Interviewer: How does a small protein grip a surface where exposed rings and hydrocarbon side chains lie among charged groups that prefer water? That is the problem at this site on 6-pyruvoyl tetrahydrobiopterin synthase.

The target sequence is: MAERKRIGYIKRIESFSAAHRLHSPFFTDEENRALYGKCNHENGHGHNYKLEVTLKGEIDLKTGMVMNIADLKVIINEVIMKQLDHKNLDKDVPYFANYPSTAENIAVYIWDCLIEHLPILYEVLLYETDKNVAIYRGETNN

The starting minibinder is: LREELDRRRAEVNAEAQAAFDRVRAAAQTPPGRDPPVQQRLMDRDVEIPREQRRKLVPIEREAIELALRERQ

The predicted pose of the binder on its target:
């Protein structure tokens, strides 16, 4: 059967809440305060993150799916939500205890966690606030 | 079962944090401040997240399989 393969995109949206402090161990305290301002406060602050996970793949002729969305929900929960939701990123996640928890870095971290389970992962999009969004699509320098 | 998977995840995370702590401490002592030693410590620091992910992936796969069987 030499039919055209149809390529589709599906997206699952989840929310999580986390506290963090923007701080880099590569800078002095004065440099951190100048760079991050209020986000550098020692007690930290929180966001209600909205995570959008996008897959790109063939639409299976028999199921009509790129992937079962209920399975995708389980994967995101076991791999991402259990690590991040209701956590302090800087204290509960070893990576962010040692690297700045910027929206960009959180998106890359989520990508790195998910790609091992979702080979068709296309995009991680993360709302830090309604207006601050970071996007990562697995791209690196050649 | 599920509790064991949670304990294994926590153990891997604790190992990663301990490894980061050792690199940070070594980098702040006189041998660790020498440029060649500093570079080796920075290289180790980059490896820690890779090692952590390698150990977490099979645990995560077991947890996913368990959750799929238990789903509704």
């Amino acid at each position: 059967m030499a039919e055209r393969k149809r390529i589709g995109y599906i997206k699952r949206i989840e929310s999580f809440s986390a506290a963090h402090r923007l701080h880099s161990p590569f800078f002095t305290d004065e440099e951190n305060r100048a760079l991050y301002g209020k986000c550098n406060h020692e007690n930290g602050h929180g966001h209600n993150y909205k995570l959008e996970v996008t897959l790109k793949g063939e639409i299976d002729l028999k199921t009509g799916m790129v992937m079962n969305i209920a399975d995708l929900k389980v994967i995101i929960n076991e791999v991402i939500m259990k690590q991040l939701d209701h956590k302090n990123l800087d204290k509960d996640v070893p990576y962010f205890a040692n690297y700045p928890s910027t929206a960009e870095n959180i998106a890359v971290y989520i990508w790195d966690c998910l790609i091992e389970h979702l080979p068709i992962l296309y995009e991680v999009l993360l709302y830090e606030t309604d207006k601050n969004v970071a996007i990562y699509r697995g791209e690196t320098n050649n | 079962l599920r509790e064991e998977l949670d304990r294994r995840r926590a153990e891997v995370n604790a190992e990663a944090q301990a490894a980061f702590d050792r690199v940070r401490a070594a980098a702040q002592t006189p041998p660790g401040r020498d440029p060649p030693v500093q570079q080796r410590l920075m290289d180790r620091d980059v490896e820690i997240p890779r090692e952590q992910r390698r150990k977490l992936v099979p645990i995560e796969r077991e947890a996913i399989e368990l959750a799929l069987r238990e789903r509704q």

Designer: It has to cover the nonpolar patches while leaving charges paired or solvated, and this binder meets the site with two helices. All the structures and binding outcomes here are computed, not measured.

Interviewer: Relative to the start, does V46P, in the binder's second helix, bind more tightly or more loosely?

Designer: Neither; predicted affinity is about the same. Valine and proline both just graze the target's Y99, so the binder keeps V46.

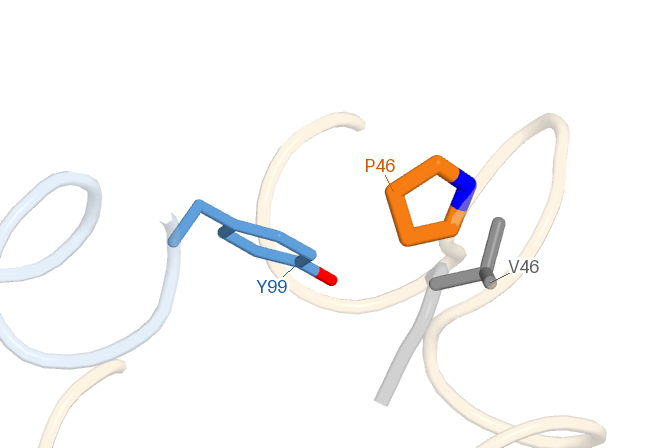
V46P near target Y99, with the old side chain in gray, the new one in orange and the target in blue. Throughout, dashed lines are the polar contacts of just the one model drawn; only those that persist from model to model count as bonds in the text.

Interviewer: What verdict would you give R24L, in the first helix?

Designer: Unfavourable; predicted binding goes down. Arginine hydrogen-bonds to the target's N98, including its backbone. Leucine's side chain cannot do that and finds no steady contact, which probably explains the loss.

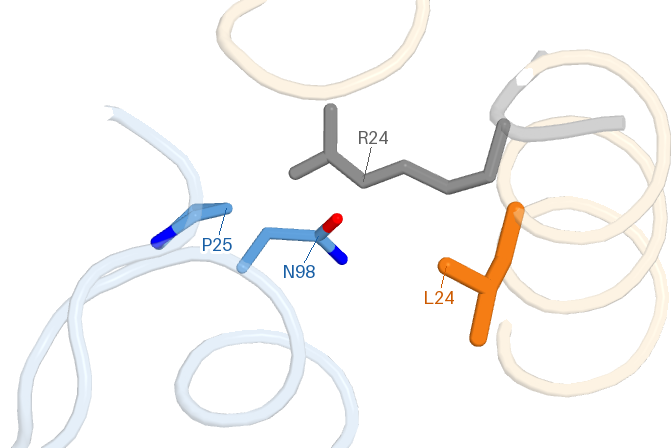
R24L beside target P25 and N98.

Interviewer: Compare A67W, in the second helix, with the start: which binds more tightly?

Designer: The start is predicted to. Alanine rests against the target's E78; tryptophan also hydrogen-bonds to it and reaches V74. Other contacts appear, but the binder's R2 loses its salt bridge to E78. More contact need not mean a better fit.

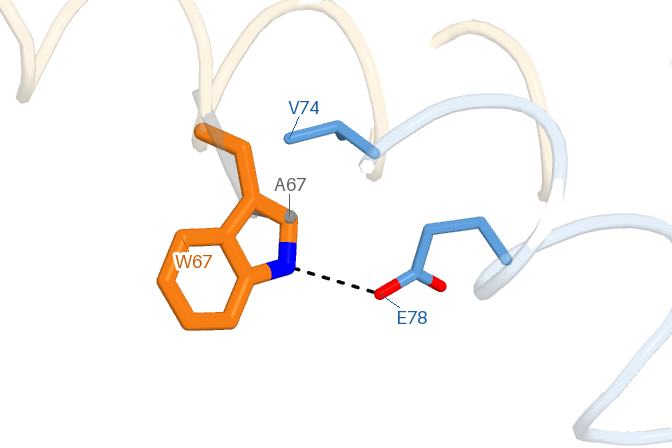
A67W with target V74 and E78.

Interviewer: Would F20Y, in the first helix, give me a better binder?

Designer: Yes, a better one by prediction. Phenylalanine lies against the target's P94, N98 and Y99, and tyrosine adds Y95. A ring with a polar tip may suit this partly polar patch. This becomes the best design so far.

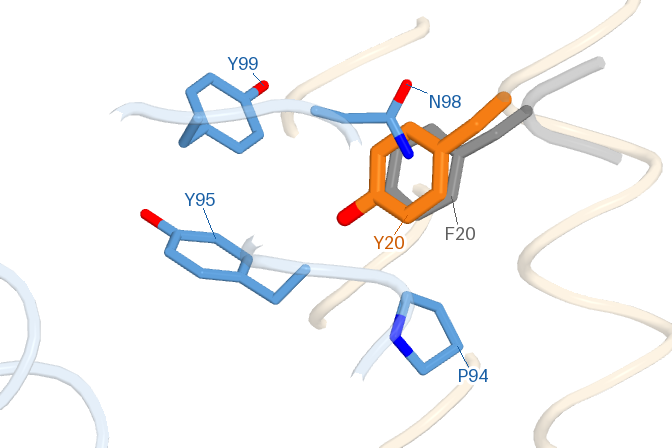
F20Y among target P94, Y95, N98 and Y99.

Interviewer: What's the verdict on Y20F together with V57T, in the second helix?

Designer: Unfavourable, with far weaker predicted binding. The pair undoes the tyrosine and puts a hydroxyl where valine met the target's E116. The binder can no longer be placed reliably, so no new contacts explain the drop.

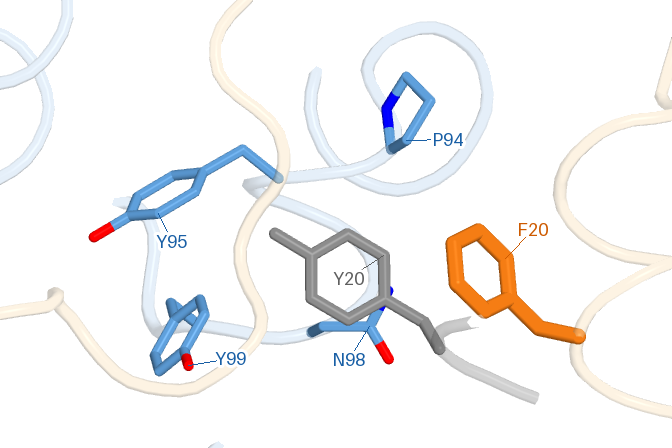
Y20F, overlaid on the earlier design's pose, with target P94, Y95, N98 and Y99.

Interviewer: Is R2N with E60I, one in each helix, a gain or a loss?

Designer: Seemingly a large loss, as modelled. R2 had a salt bridge to the target's E78, while E60 touched its V79 and hydrogen-bonded to its H117. The new binding arrangement is uncertain, and either substitution could be responsible.

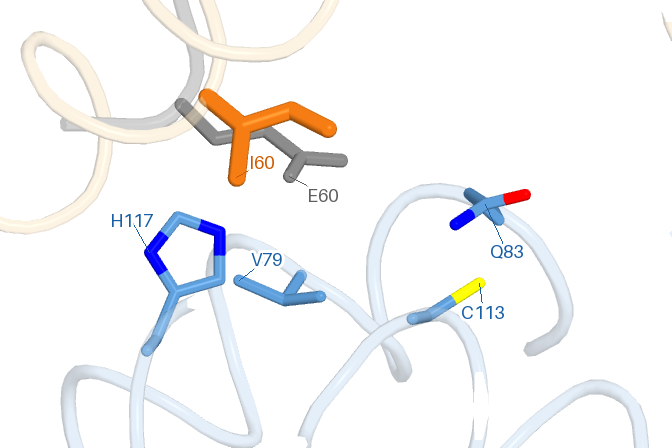
E60I, superimposed on the earlier design's pose, near target V79 and H117.

Interviewer: Do N13E and A16R, in the first helix, tighten or loosen binding?

Designer: They are predicted to loosen it greatly. Arginine settles against the target's P94, while the binder's residues 13, 17 and 20 lose their packing there, and Y20 also leaves target Y95. The long arginine may displace its neighbours, though the glutamate could contribute.

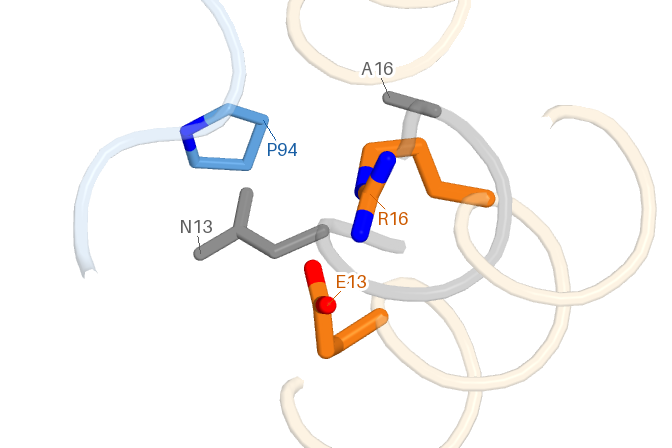
N13E and A16R around target P94.

Interviewer: How would you judge L68Y, in the second helix?

Designer: Very unfavourable; computed binding falls sharply. Tyrosine touches the target's D71 and V74 as leucine does, but the binder's Y20 loses target Y99. Perhaps accommodating the ring shifts the binder.

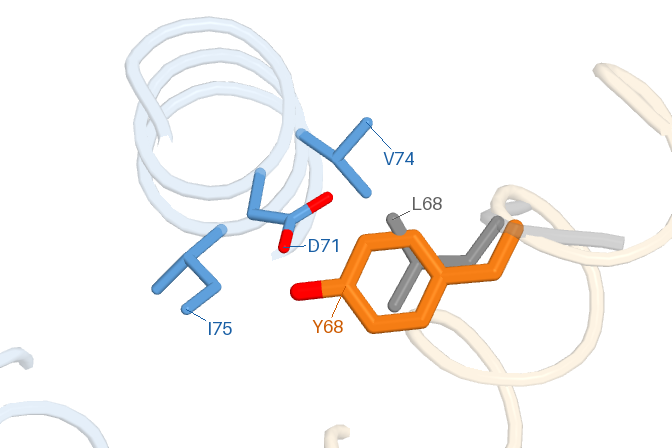
L68Y beside target D71, V74 and I75.

Interviewer: Which binds more tightly, R61Q in that helix or the best design so far?

Designer: The best design so far, by prediction. Arginine hydrogen-bonds to the backbone of the target's E116, whereas the shorter glutamine only brushes H117. The binder's R71 also loses its salt bridge to target D71. Both losses may matter.

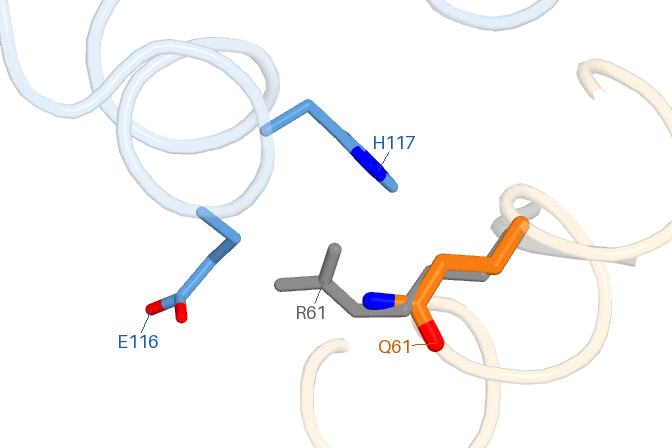
R61Q near target E116 and H117.

Interviewer: Would ordering M42W, early in the second helix, get me a better binder?

Designer: No, it is expected to be worse. Methionine lies against F26 in a target loop, and tryptophan touches both that and P25. The contacts don't explain the decline.

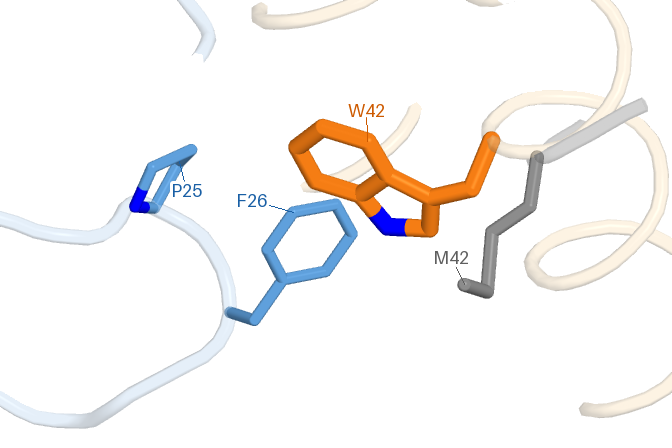
M42W with target P25 and F26.

Interviewer: And the verdict on L68F?

Designer: Unfavourable, with weaker modelled binding. Contact with the target's D71 and V74 persists, but the binder's R71 stops packing against target A70. Both rings fare worse than leucine, suggesting that aromatic bulk fits poorly here.

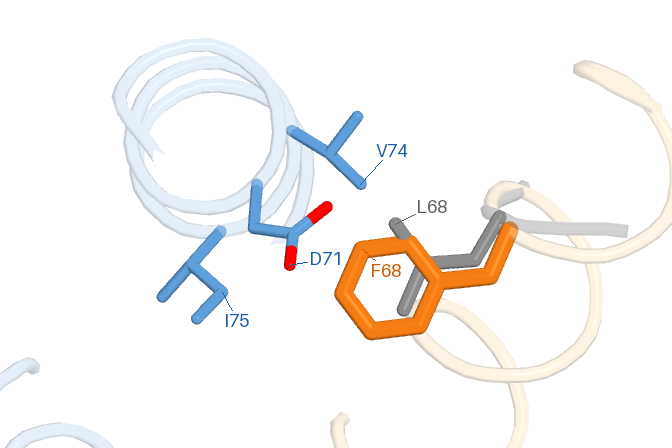
L68F beside target D71, V74 and I75.

Interviewer: Is I64F, one helical turn earlier, a gain or a loss?

Designer: A large predicted loss. Isoleucine nestles among the target's I75, E78 and H117; with phenylalanine, no dependable bound structure emerges. The ring is plausibly too big for that space.

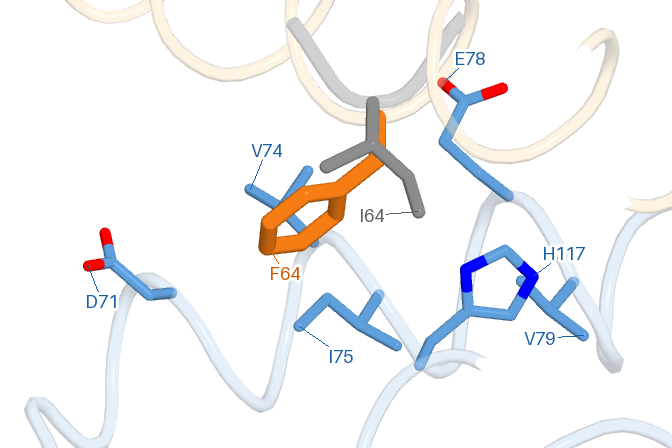
I64F, laid onto the earlier design's pose, among target residues including I75, E78 and H117.

Interviewer: Is the A67I design tighter or looser?

Designer: Neither; computed affinity roughly matches the best design so far. Isoleucine keeps the target's E78 and adds V74. The binder's D6 gains a salt bridge to target K82 while its R71 loses one, so the changes may cancel. A67 stays.

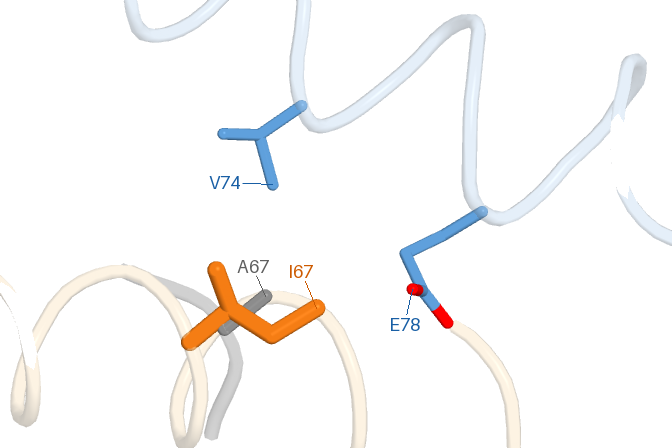
A67I with target V74 and E78.

Interviewer: What do you make of Q52D with R53I, midway along the second helix?

Designer: Very unfavourable; predicted binding drops a long way. Residue 52 loses a faint touch on the target's P94, while isoleucine extends residue 53's contact from target C113 to Y109 and D112. The binder's Y20 trades target Y95 and Y99 for A97. That rearrangement may be the cost, but neither substitution can be singled out.

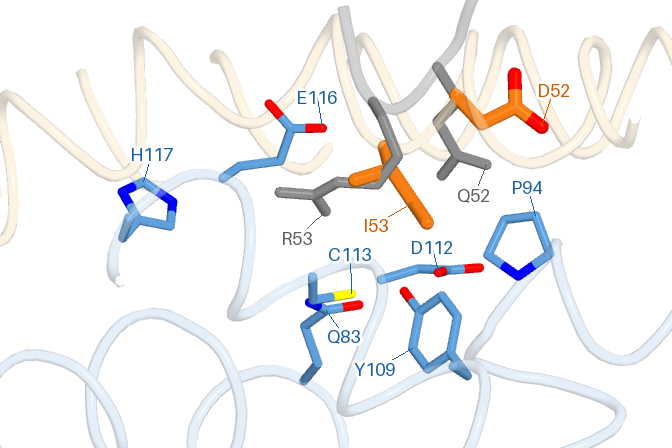
Q52D and R53I with target residues including P94, Y109, D112 and C113.

Interviewer: Compare R22E plus R71Q with the best design so far: which holds more tightly?

Designer: The new design, in the prediction. Residue 22, in the first helix, has no steady target contact either way. At the second helix's end, glutamine gives up arginine's contacts with target A70 and D71 and leans on V74. The binder's R33 gains a hydrogen bond to the backbone of target F26, and its D45 packs against target Y99. The credit can't be divided, and both substitutions carry forward.

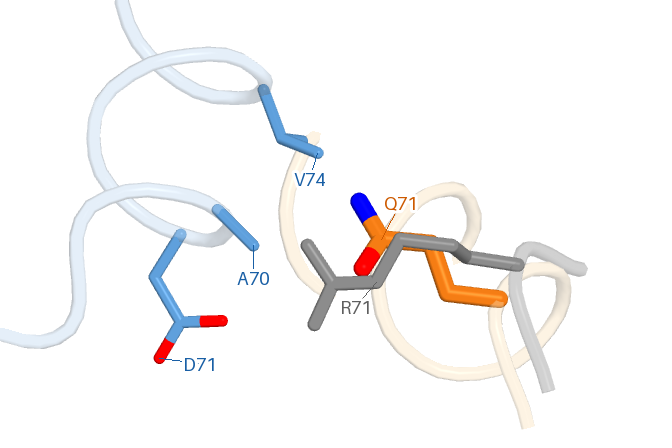
R71Q near target A70, D71 and V74.

Interviewer: Would D45N, in the second helix, improve on that?

Designer: No, it gives an equivalent predicted binder. Both residues hydrogen-bond to the target's N98 and, through the backbone, to Y99, while packing shifts from Y99 to target F26. The charge seems dispensable, but D45 stays.

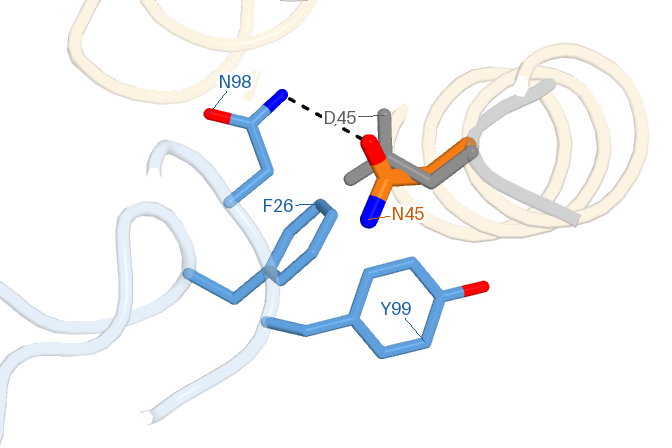
D45N among target F26, N98 and Y99.

Interviewer: What's the verdict on P49A, a turn further along?

Designer: Favourable: predicted binding improves. Alanine keeps proline's contact with the target's Y95, and the binder's N13, L41 and I64 gain packing against target P94, F26 and V79, respectively. Proline lacks the backbone NH that a helix uses for hydrogen bonding, so alanine may let the helix seat better. This is now the best design so far.

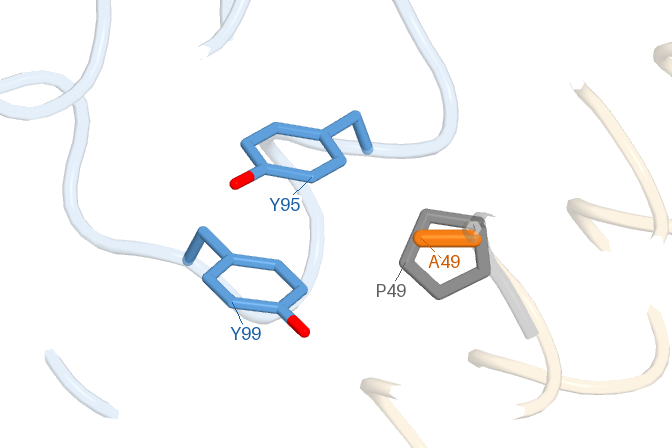
P49A beside target Y95 and Y99.

Interviewer: In your view, is L68R a gain or a loss?

Designer: Seemingly neither; the prediction is a wash. Arginine exchanges leucine's packing against the target's D71 and V74 for a salt bridge to D71, apparently an even trade. Leucine stays.

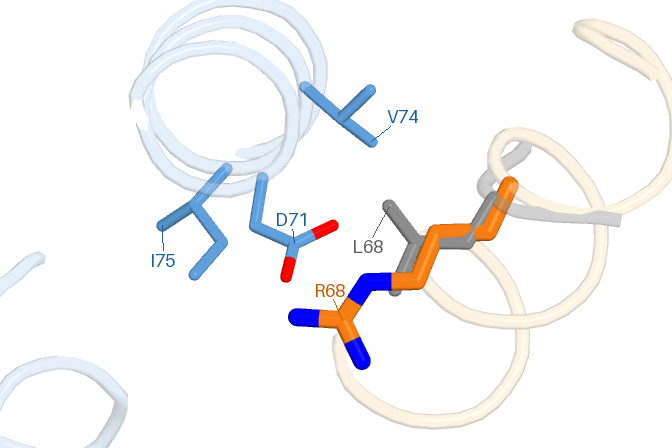
L68R beside target D71, V74 and I75.

Interviewer: Which design is best overall?

Designer: The one carrying F20Y, R22E, P49A and R71Q. It is predicted to bind far better than the start, with a confidently modelled interface.

Its sequence is: LREELDRRRAEVNAEAQAAYDEVRAAAQTPPGRDPPVQQRLMDRDVEIAREQRRKLVPIEREAIELALREQQ

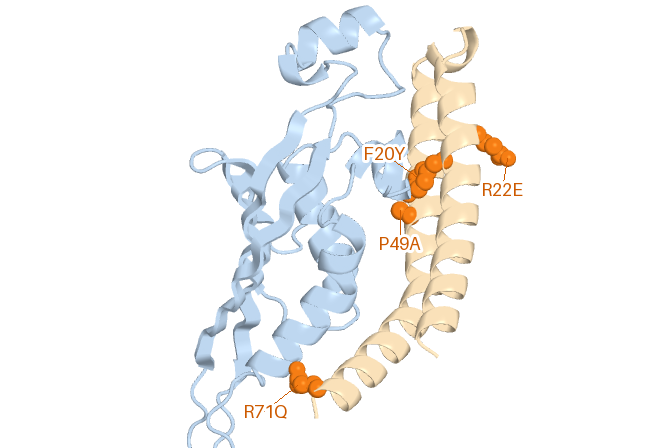
The final complex, with the target pale blue, the binder pale orange and the substituted side chains as orange spheres.

Interviewer: So what does this target want from a binder?

Designer: The predictions favour tyrosine at binder position 20, spread across the target's P94, Y95, N98 and Y99. Nearby, they favour hydrogen-bonding partners for N98: arginine at binder position 24, and aspartate or asparagine at 45. Methionine at 42 suits the target's F26, and alanine does better than proline at 49.

Further along, they favour isoleucine at 64 against the target's I75, E78, V79 and H117, with alanine or isoleucine at 67 and leucine or arginine at 68. Arginine beats glutamine at 61, although its hydrogen bond is absent from the final interface, and the binder's E22 and Q71 are supported only as a pair.

Keeping the binder's R2, N13, A16, Q52, R53, V57 and E60 is prudent, though that evidence also comes from paired substitutions. The predictions argue against changes that pull Y20 off its patch, and against large rings at 42, 64, 67 and 68, even where they add contacts.